Biochemist: The target is a DUF2508 domain-containing protein, possibly just one domain of it, and the binder is a nanobody.

Target sequence: MLQTPSKTTRTLLSPRIPRDNEHERYHPELEEELKECLFCLRRNAMMFDLEVDSDLIEQRIYERQALLCRYRYLLARARELGLHTILKKYQPIG

Starting nanobody: EVQLVESGGGLVQAGGSLRLSCVASGISLRTSLLAWYRQPPGNERDWVATIFGDLTLYADSVKGRFTVSRDNAKNTLYLQMNSLEPEDTATYYCWDEFDGIWGQGTLVTVSS

In silico complex, binder last:
């Protein structure tokens, strides 16, 4: 489930000693890059739907490919880092 | 305002076929990053298939048996499931990743 909340529970006033399954590293910058990439993919798809100029249509096709490459790269980084929470949130595209 | 509603589930014999539908309202499916997921009884939700524009991708377990498609005029996502096996028994969900919206699910039971 890609939208499942994090299973880590914490209070600001009561730090816990993490268990093994709670020791997954927090990588906000990687998740921010994934969200940015998805935002760009959404924008690209919407703009492609509106384009009528053949050169701009071609631009959108290349942009989509570049964004898909970046998305796959970010998921590969998440796999290398063992970020199972992130990998459950974001569907595979390739 | 955004809703996804699945239908078409039911009981089917092994080797049979079903077509699932996911009707969207409040969004256009033409430009969405869409997927089918399934949750077998007592297990986690598993990815089944993705459709994004002309891109389609499938989990290895369903390749050659399942086909995802979209009818933009009806704003409907489909999953054609052929050669069904008991292991395909699950609740099937459609998912729109851009909007973060799940459908409510439709149950598919495959009897041997």
């Amino acid at each position: 489930m890609l939208q499942t909340p994090s299973k880590t529970t914490r209070t600001l006033l009561s730090p816990r000693i993490p268990r093994d399954n709670e020791h997954e590293r927090y990588h906000p910058e990687l998740e921010e890059e994934l969200k940015e990439c998805l935002f760009c993919l959404r924008r690209n798809a919407m703009m492609f739907d509106l384009e009528v100029d053949s050169d701009l249509i071609e631009q959108r096709i290349y942009e989509r490919q570049a964004l898909l490459c970046r998305y796959r790269y970010l998921l590969a980084r998440a796999r290398e880092l063992g970020l199972h929470t992130i990998l459950k949130k974001y569907q595979p595209i390739g | 305002e955004v809703q996804l509603v699945e239908s078409g589930g039911g009981l089917v014999q092994a080797g049979g076929s079903l077509r699932l539908s996911c009707v969207a309202s409040g969004i256009s499916l033409r430009t969405s990053l869409l997927a089918w997921y399934r949750q077998p009884p007592g297990n986690e939700r598993d990815w089944v298939a993705t459709i994004f524009g002309d891109l389609t991708l499938y989990a290895d377990s369903v390749k050659g048996r399942f086909t995802v498609s979209r009818d933009n005029a009806k704003n409907t996502l489909y999953l054609q499931m052929n050669s069904l096996e008991p292991e395909d028994t699950a609740t099937y969900y459609c998912w729109d990743e851009f909007d973060g919206i799940w459908g409510q699910g439709t149950l598919v039971t495959v009897s041997s």

Where do they meet?

Structural biologist: On a helical surface of the target, including Leu38, Arg42, Asp49 and Arg64, and on the loop around its Gln91 and Ile93. Numbering runs sequentially along each chain, without an antibody scheme. All structures and binding outcomes here are computer predictions, not measurements. Each step changes the nanobody baseline, meaning the best design so far.

Biochemist: Start with L34D, in CDR1, where Leu34 only grazes the target's Gln91.

Structural biologist: It is predicted to be very harmful, leaving no reliable pose. The contacts don't explain that; perhaps the leucine supports the nanobody's own fold, where a charge would be costly.

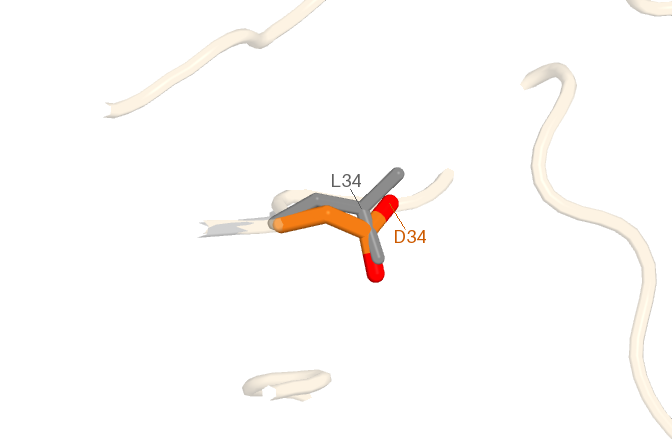
L34D laid onto the baseline pose, with the old side chain gray and the new one orange; target residues, blue in these close-ups, are too distant to appear. Here and below, any dashes link polar atoms that lie close in one sampled model; some don't hold up in repeat predictions, and the text doesn't count them.

Biochemist: Arg30, also in CDR1, forms a salt bridge with the target's Asp49. What about R30V?

Structural biologist: It ranks about the same, so the baseline stays. Valine makes no lasting contact, while the nanobody's Tyr37 picks up the target's Gln91. The bridge seems dispensable.

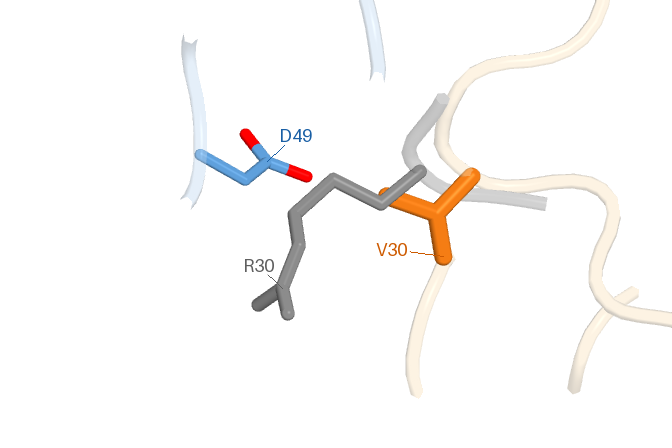
R30V with the target's Asp49.

Biochemist: Next door, Thr31 rests against the target's Ala45 and Asp49. What does T31V do?

Structural biologist: It is predicted to be harmless, but brings no gain and isn't kept. Valine has nearly threonine's shape and touches the same residues, so the hydroxyl is probably unnecessary.

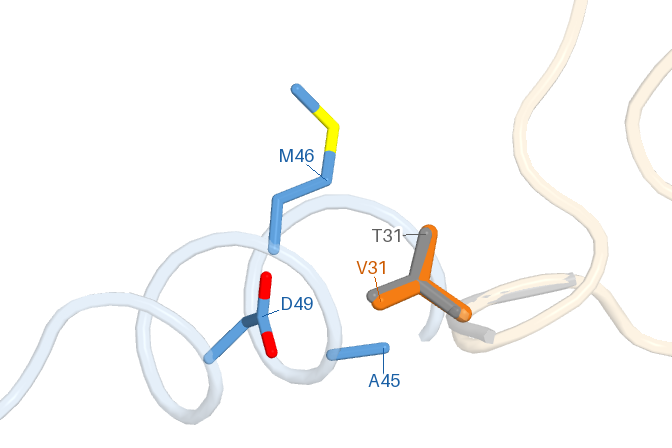
T31V with the target's Ala45, Met46 and Asp49.

Biochemist: And T31L, against that same patch?

Structural biologist: The modelled interaction gets much weaker, and the pose becomes uncertain. Threonine and valine are compact and branch close to the backbone; leucine reaches farther and may crowd the target helix.

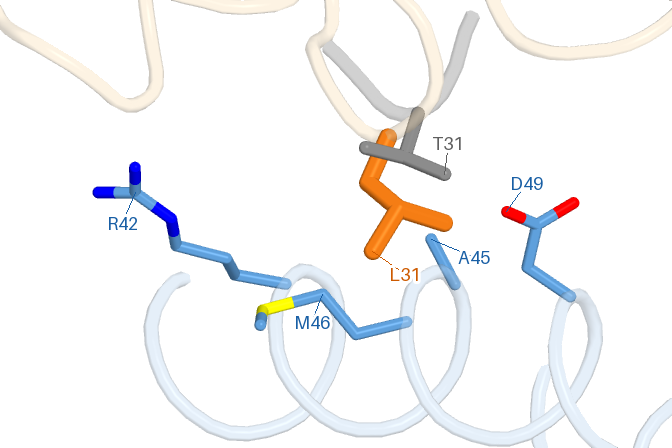
T31L laid onto the baseline pose, with the target's Arg42, Ala45, Met46 and Asp49.

Biochemist: In CDR3, Phe98 lies against the target's Leu38, Leu41 and Arg42, with a backbone hydrogen bond to that arginine. How does F98L fare?

Structural biologist: It ranks far worse, with no dependable placement on the target. Hydrophobicity alone seems insufficient. A broad, flat ring may be needed to cover both leucines and the arginine's stem.

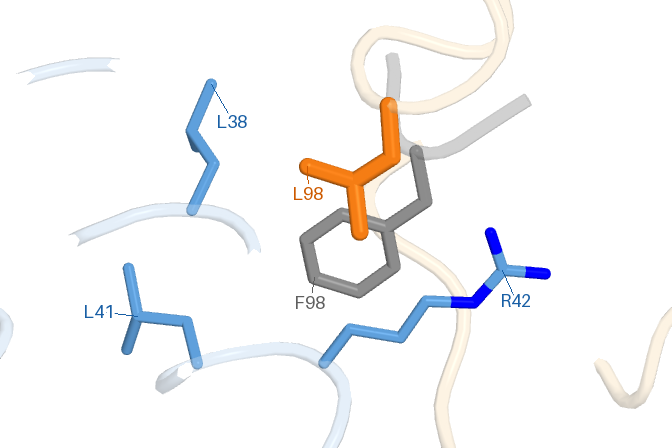
F98L laid onto the baseline pose, with the target's Leu38, Leu41 and Arg42.

Biochemist: Back in CDR1, Leu33 touches Gln91 and Ile93 of the target loop. What happens with L33I?

Structural biologist: That is expected to hurt badly, and no convincing pose emerges. The two residues are isomers, so shape is the likely issue: isoleucine's branch beside the backbone may not fit here.

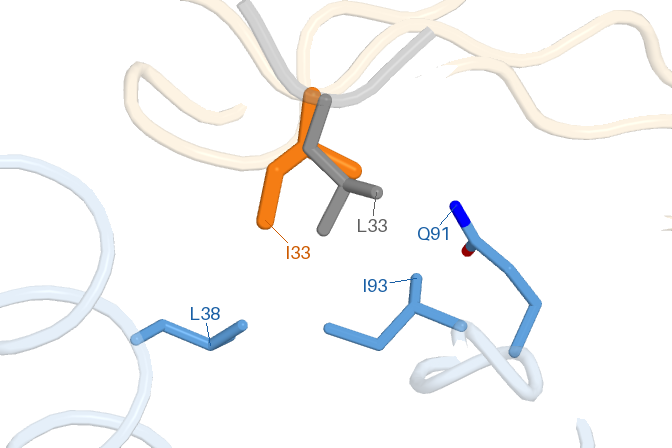
L33I with the target's Leu38, Gln91 and Ile93.

Biochemist: Gly100 in CDR3 has no stable contact with the target. What about G100S?

Structural biologist: The ranking is essentially unchanged, and the baseline stands. Serine finds no steady partner either. The position apparently accepts a side chain, but this one may be too short to reach anything.

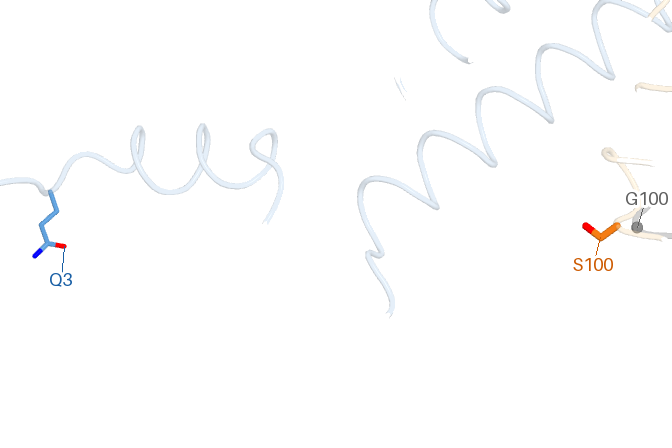
G100S with the target's Gln3.

Biochemist: Return to Phe98, on the target's two leucines and Arg42, with F98S.

Structural biologist: It is predicted to diminish binding sharply, again without a trustworthy pose. A small polar side chain would presumably leave that hydrophobic patch uncovered.

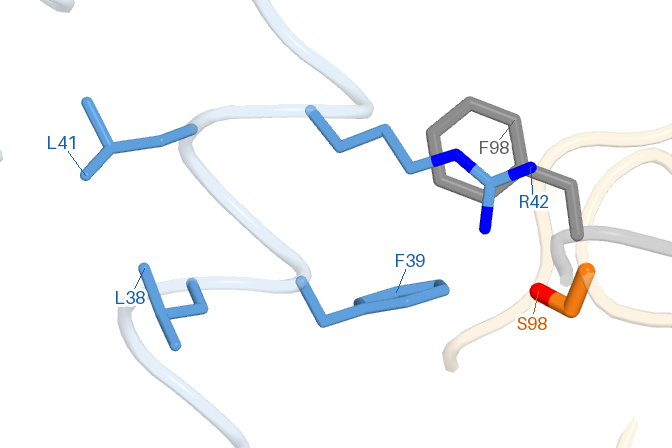
F98S with the target's Leu38, Phe39, Leu41 and Arg42.

Biochemist: Its neighbour Asp99 makes a salt bridge to the target's Arg42. How about D99T?

Structural biologist: The design ranks much worse and has no well-defined pose. Threonine can hydrogen-bond but cannot balance the arginine's charge, which suggests that this bridge matters more than the one from the nanobody's Arg30.

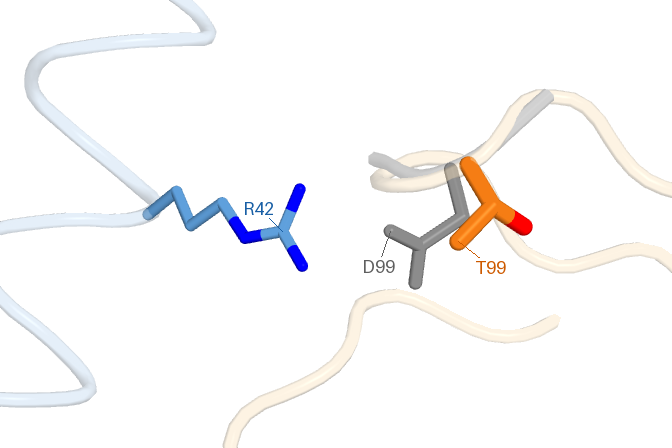
D99T laid onto the baseline pose, with the target's Arg42.

Biochemist: What does G100F do, at the glycine without a target partner?

Structural biologist: It is predicted to boost binding and becomes the baseline. The ring settles against the target's Leu38, Lys89 and Tyr90. The nanobody's Tyr37 also gains contact with Gln91, though its Phe98 loses the backbone hydrogen bond to Arg42. Phenylalanine probably spans a gap between helix and loop that glycine and serine leave open.

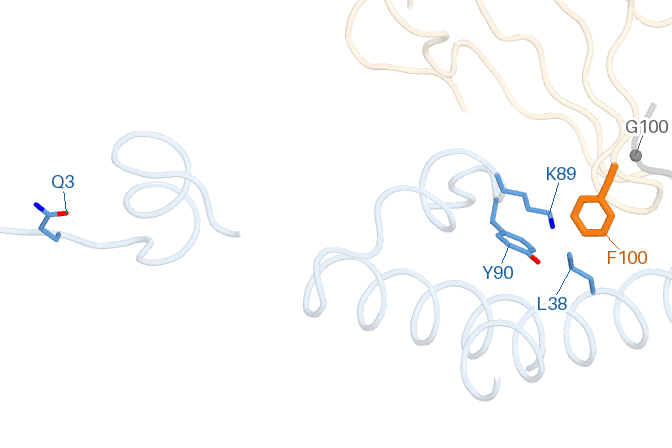
G100F with the target's Gln3, Leu38, Lys89 and Tyr90.

Biochemist: Gly53 in CDR2 also lacks a consistent target contact. What about G53S?

Structural biologist: The modelled interaction holds about level, so the change is left behind. Both the serine and the nanobody's Asp54 now touch the target's Phe48, but small polar groups probably gain little against an aromatic ring.

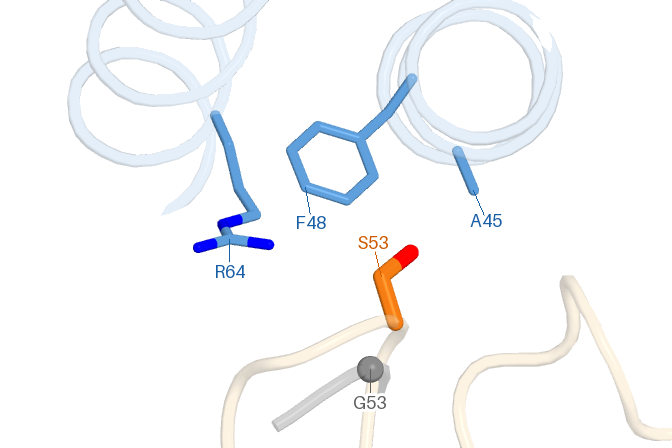
G53S with the target's Ala45, Phe48 and Arg64.

Biochemist: Glu97 in CDR3 contacts the target's Tyr71 and Gln91, hydrogen-bonding to the tyrosine and to the glutamine's backbone. What comes of E97G?

Structural biologist: It ranks better and joins Phe100 in the baseline. Glycine merely brushes the target's Leu38, while the nanobody's Thr50 and Trp95 gain packing on the target's Ile93. Perhaps those hydrogen bonds didn't repay the cost of burying a charge, and glycine's small size and flexibility let the surfaces settle together.

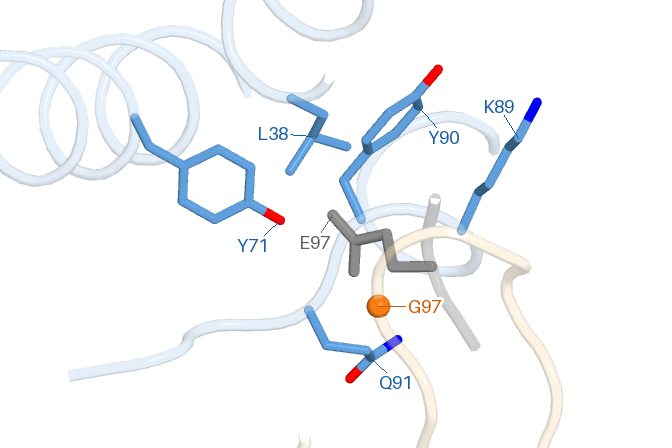
E97G with the target's Leu38, Tyr71, Lys89, Tyr90 and Gln91.

Biochemist: Phe98 still covers the target's Leu38, Leu41 and Arg42. And F98E?

Structural biologist: It is predicted to be strongly harmful. Glutamate bridges to Arg42 but abandons both leucines, and the nanobody's Asp99 loses its own bridge to that arginine. Its Thr31 and Thr50 also slip off the target's Ala45 and Ile93, respectively. The change apparently sacrifices hydrophobic packing just to swap one salt bridge for another.

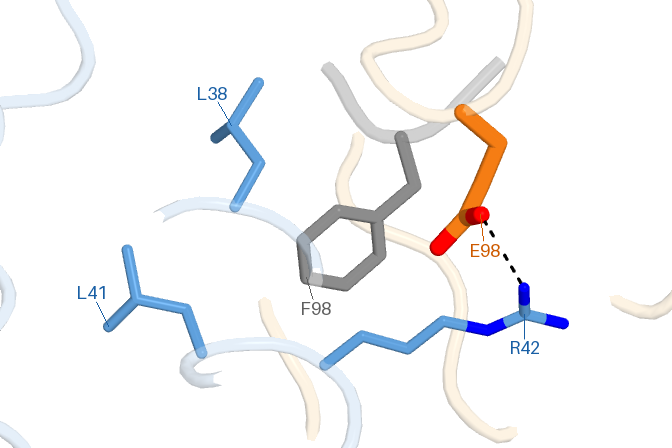
F98E with the target's Leu38, Leu41 and Arg42.

Biochemist: In this baseline, Leu55 of CDR2 leans on the target's Arg64. What about L55Y?

Structural biologist: The modelled interaction gets weaker. Tyrosine lies against the target's Gln65 and Leu68 instead, and the nanobody's Thr50 loses Ile93. The larger ring may nudge CDR2 out of position.

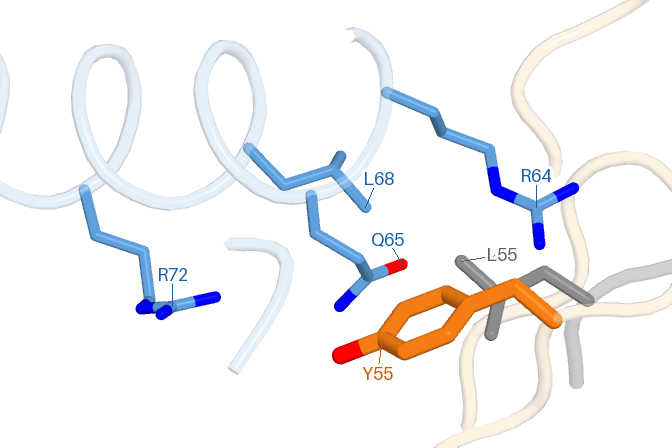
L55Y with the target's Arg64, Gln65, Leu68 and Arg72.

Biochemist: Leu33 now touches just the target's Ile93. How does L33M do?

Structural biologist: It is expected neither to help nor to hurt, and isn't adopted. Methionine keeps that contact, though the nanobody's Trp95 loses its own with Ile93. Like leucine and unlike isoleucine, methionine has no branch next to the backbone, which may be why it fits.

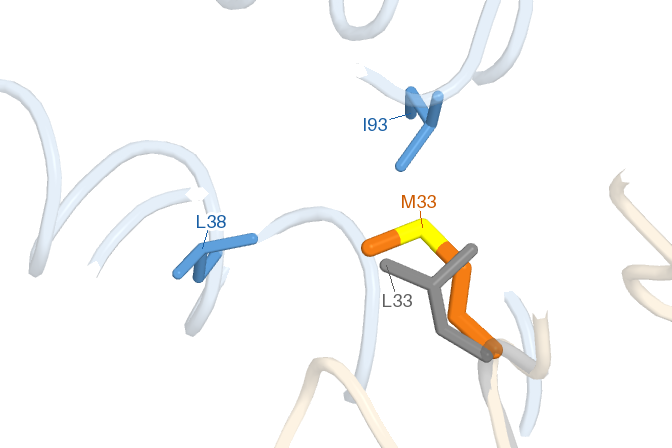
L33M with the target's Leu38 and Ile93.

Biochemist: Phe52 in CDR2 sits against the target's Leu41, Ala45 and Arg64. What does F52L give?

Structural biologist: It is predicted to be helpful and is carried forward. Leucine keeps only Arg64. The nanobody's Thr31 gains the target's Met46, while its Trp95 lets go of Ile93. The contacts offer no clear explanation, though less bulk might let CDR1 seat better on the helix.

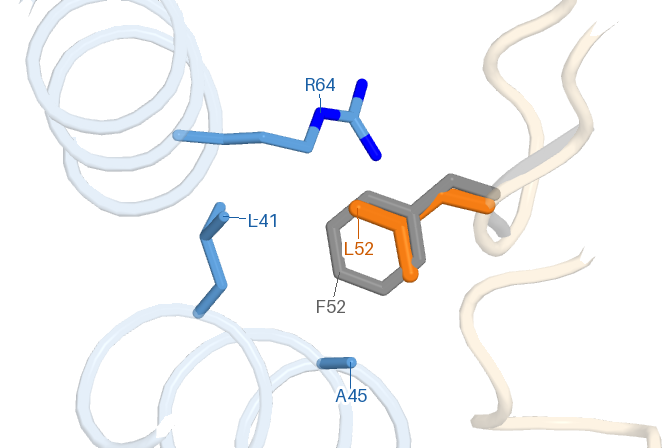
F52L with the target's Leu41, Ala45 and Arg64.

Biochemist: Gly97 only skims the target's Leu38. What about G97P?

Structural biologist: It ranks far worse. Proline does press on Leu38, and the nanobody's Leu52 reaches Leu41. But its Thr31 loses Ala45, its Phe98 loses Leu41, and its Asp99 loses the bridge to Arg42. Proline's rigid backbone probably distorts CDR3 and displaces those neighbours.

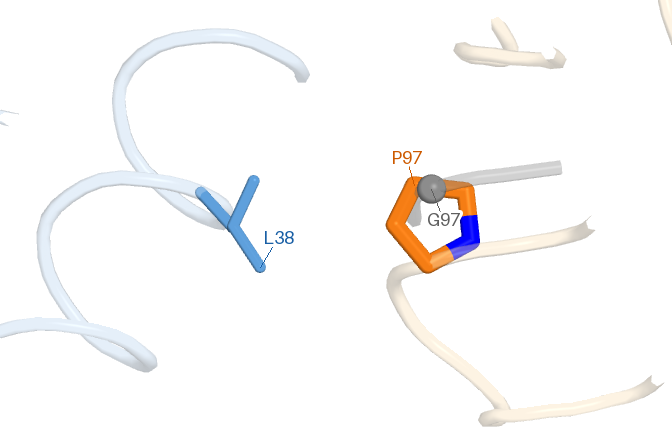
G97P with the target's Leu38.

Biochemist: Arg30 packs against the target's Asp49 and still forms its salt bridge. What happens with R30N?

Structural biologist: The change is predicted to be neutral, so arginine stays. Asparagine hydrogen-bonds to Asp49 instead. Together with the valine result, that suggests the position contributes little.

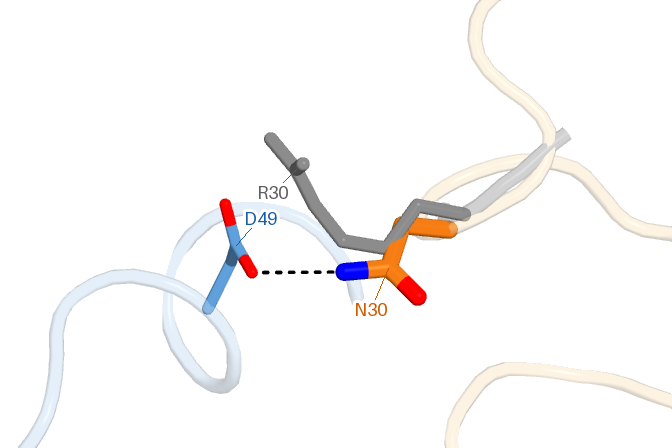
R30N with the target's Asp49.

Biochemist: And G97Y, at the glycine just reaching the target's Leu38?

Structural biologist: It is expected to hurt a great deal. Tyrosine lies along the target's Gln91, Pro92 and Ile93 and hydrogen-bonds to the proline's backbone, but the nanobody's Tyr37 and Trp47 both lose Pro92. The ring seems to wedge the target loop away from the framework, consistent with this position needing little bulk.

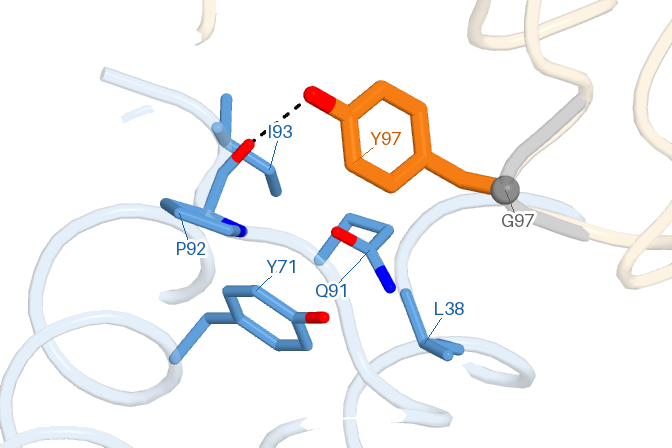
G97Y with the target's Leu38, Tyr71, Gln91, Pro92 and Ile93.

Biochemist: Which design comes out best overall?

Structural biologist: The one combining G100F, E97G and F52L. It ranks far better than the start, and its interface is predicted with confidence.

Final nanobody: EVQLVESGGGLVQAGGSLRLSCVASGISLRTSLLAWYRQPPGNERDWVATILGDLTLYADSVKGRFTVSRDNAKNTLYLQMNSLEPEDTATYYCWDGFDFIWGQGTLVTVSS

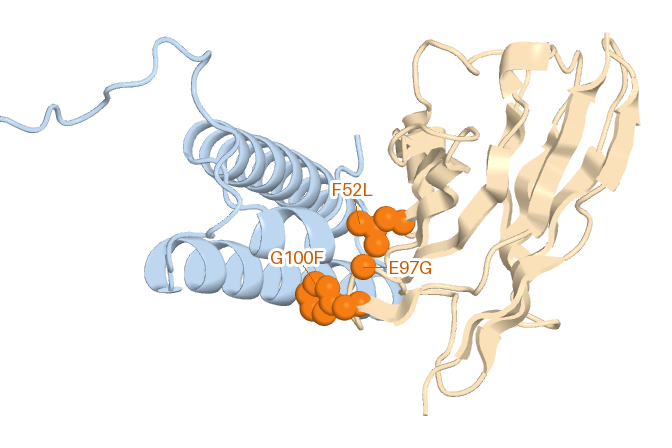
The whole final complex, with the target pale blue, the nanobody pale orange and the side chains that differ from the start as orange spheres.

Biochemist: So what does this target want from a binder?

Structural biologist: The predictions favor a CDR3 with phenylalanine at 98 over the target's Leu38, Leu41 and Arg42, aspartate at 99 paired with that arginine, and phenylalanine at 100 reaching Leu38, Lys89 and Tyr90. Just before them, glycine at 97 does best, probably by leaving room and flexibility.

In CDR1 they favor compact threonine or valine at 31, and leucine or methionine at 33, while position 30 is permissive. In CDR2 they favor leucines at 52 and 55 against the target's Arg64, which also pairs with the nanobody's Asp54. The nanobody's Tyr37, Trp47, Thr50, Trp95 and Trp102 hold the target loop from Gln91 to Gly94, though none of them is varied here.

They argue against losing the ring at 98 or the charge at 99, and against proline or tyrosine at 97, leucine at 31, isoleucine at 33, aspartate at 34 and tyrosine at 55. Above all, they disfavor new contacts that come at the expense of the hold on the target's Arg42 helix or its Pro92 loop.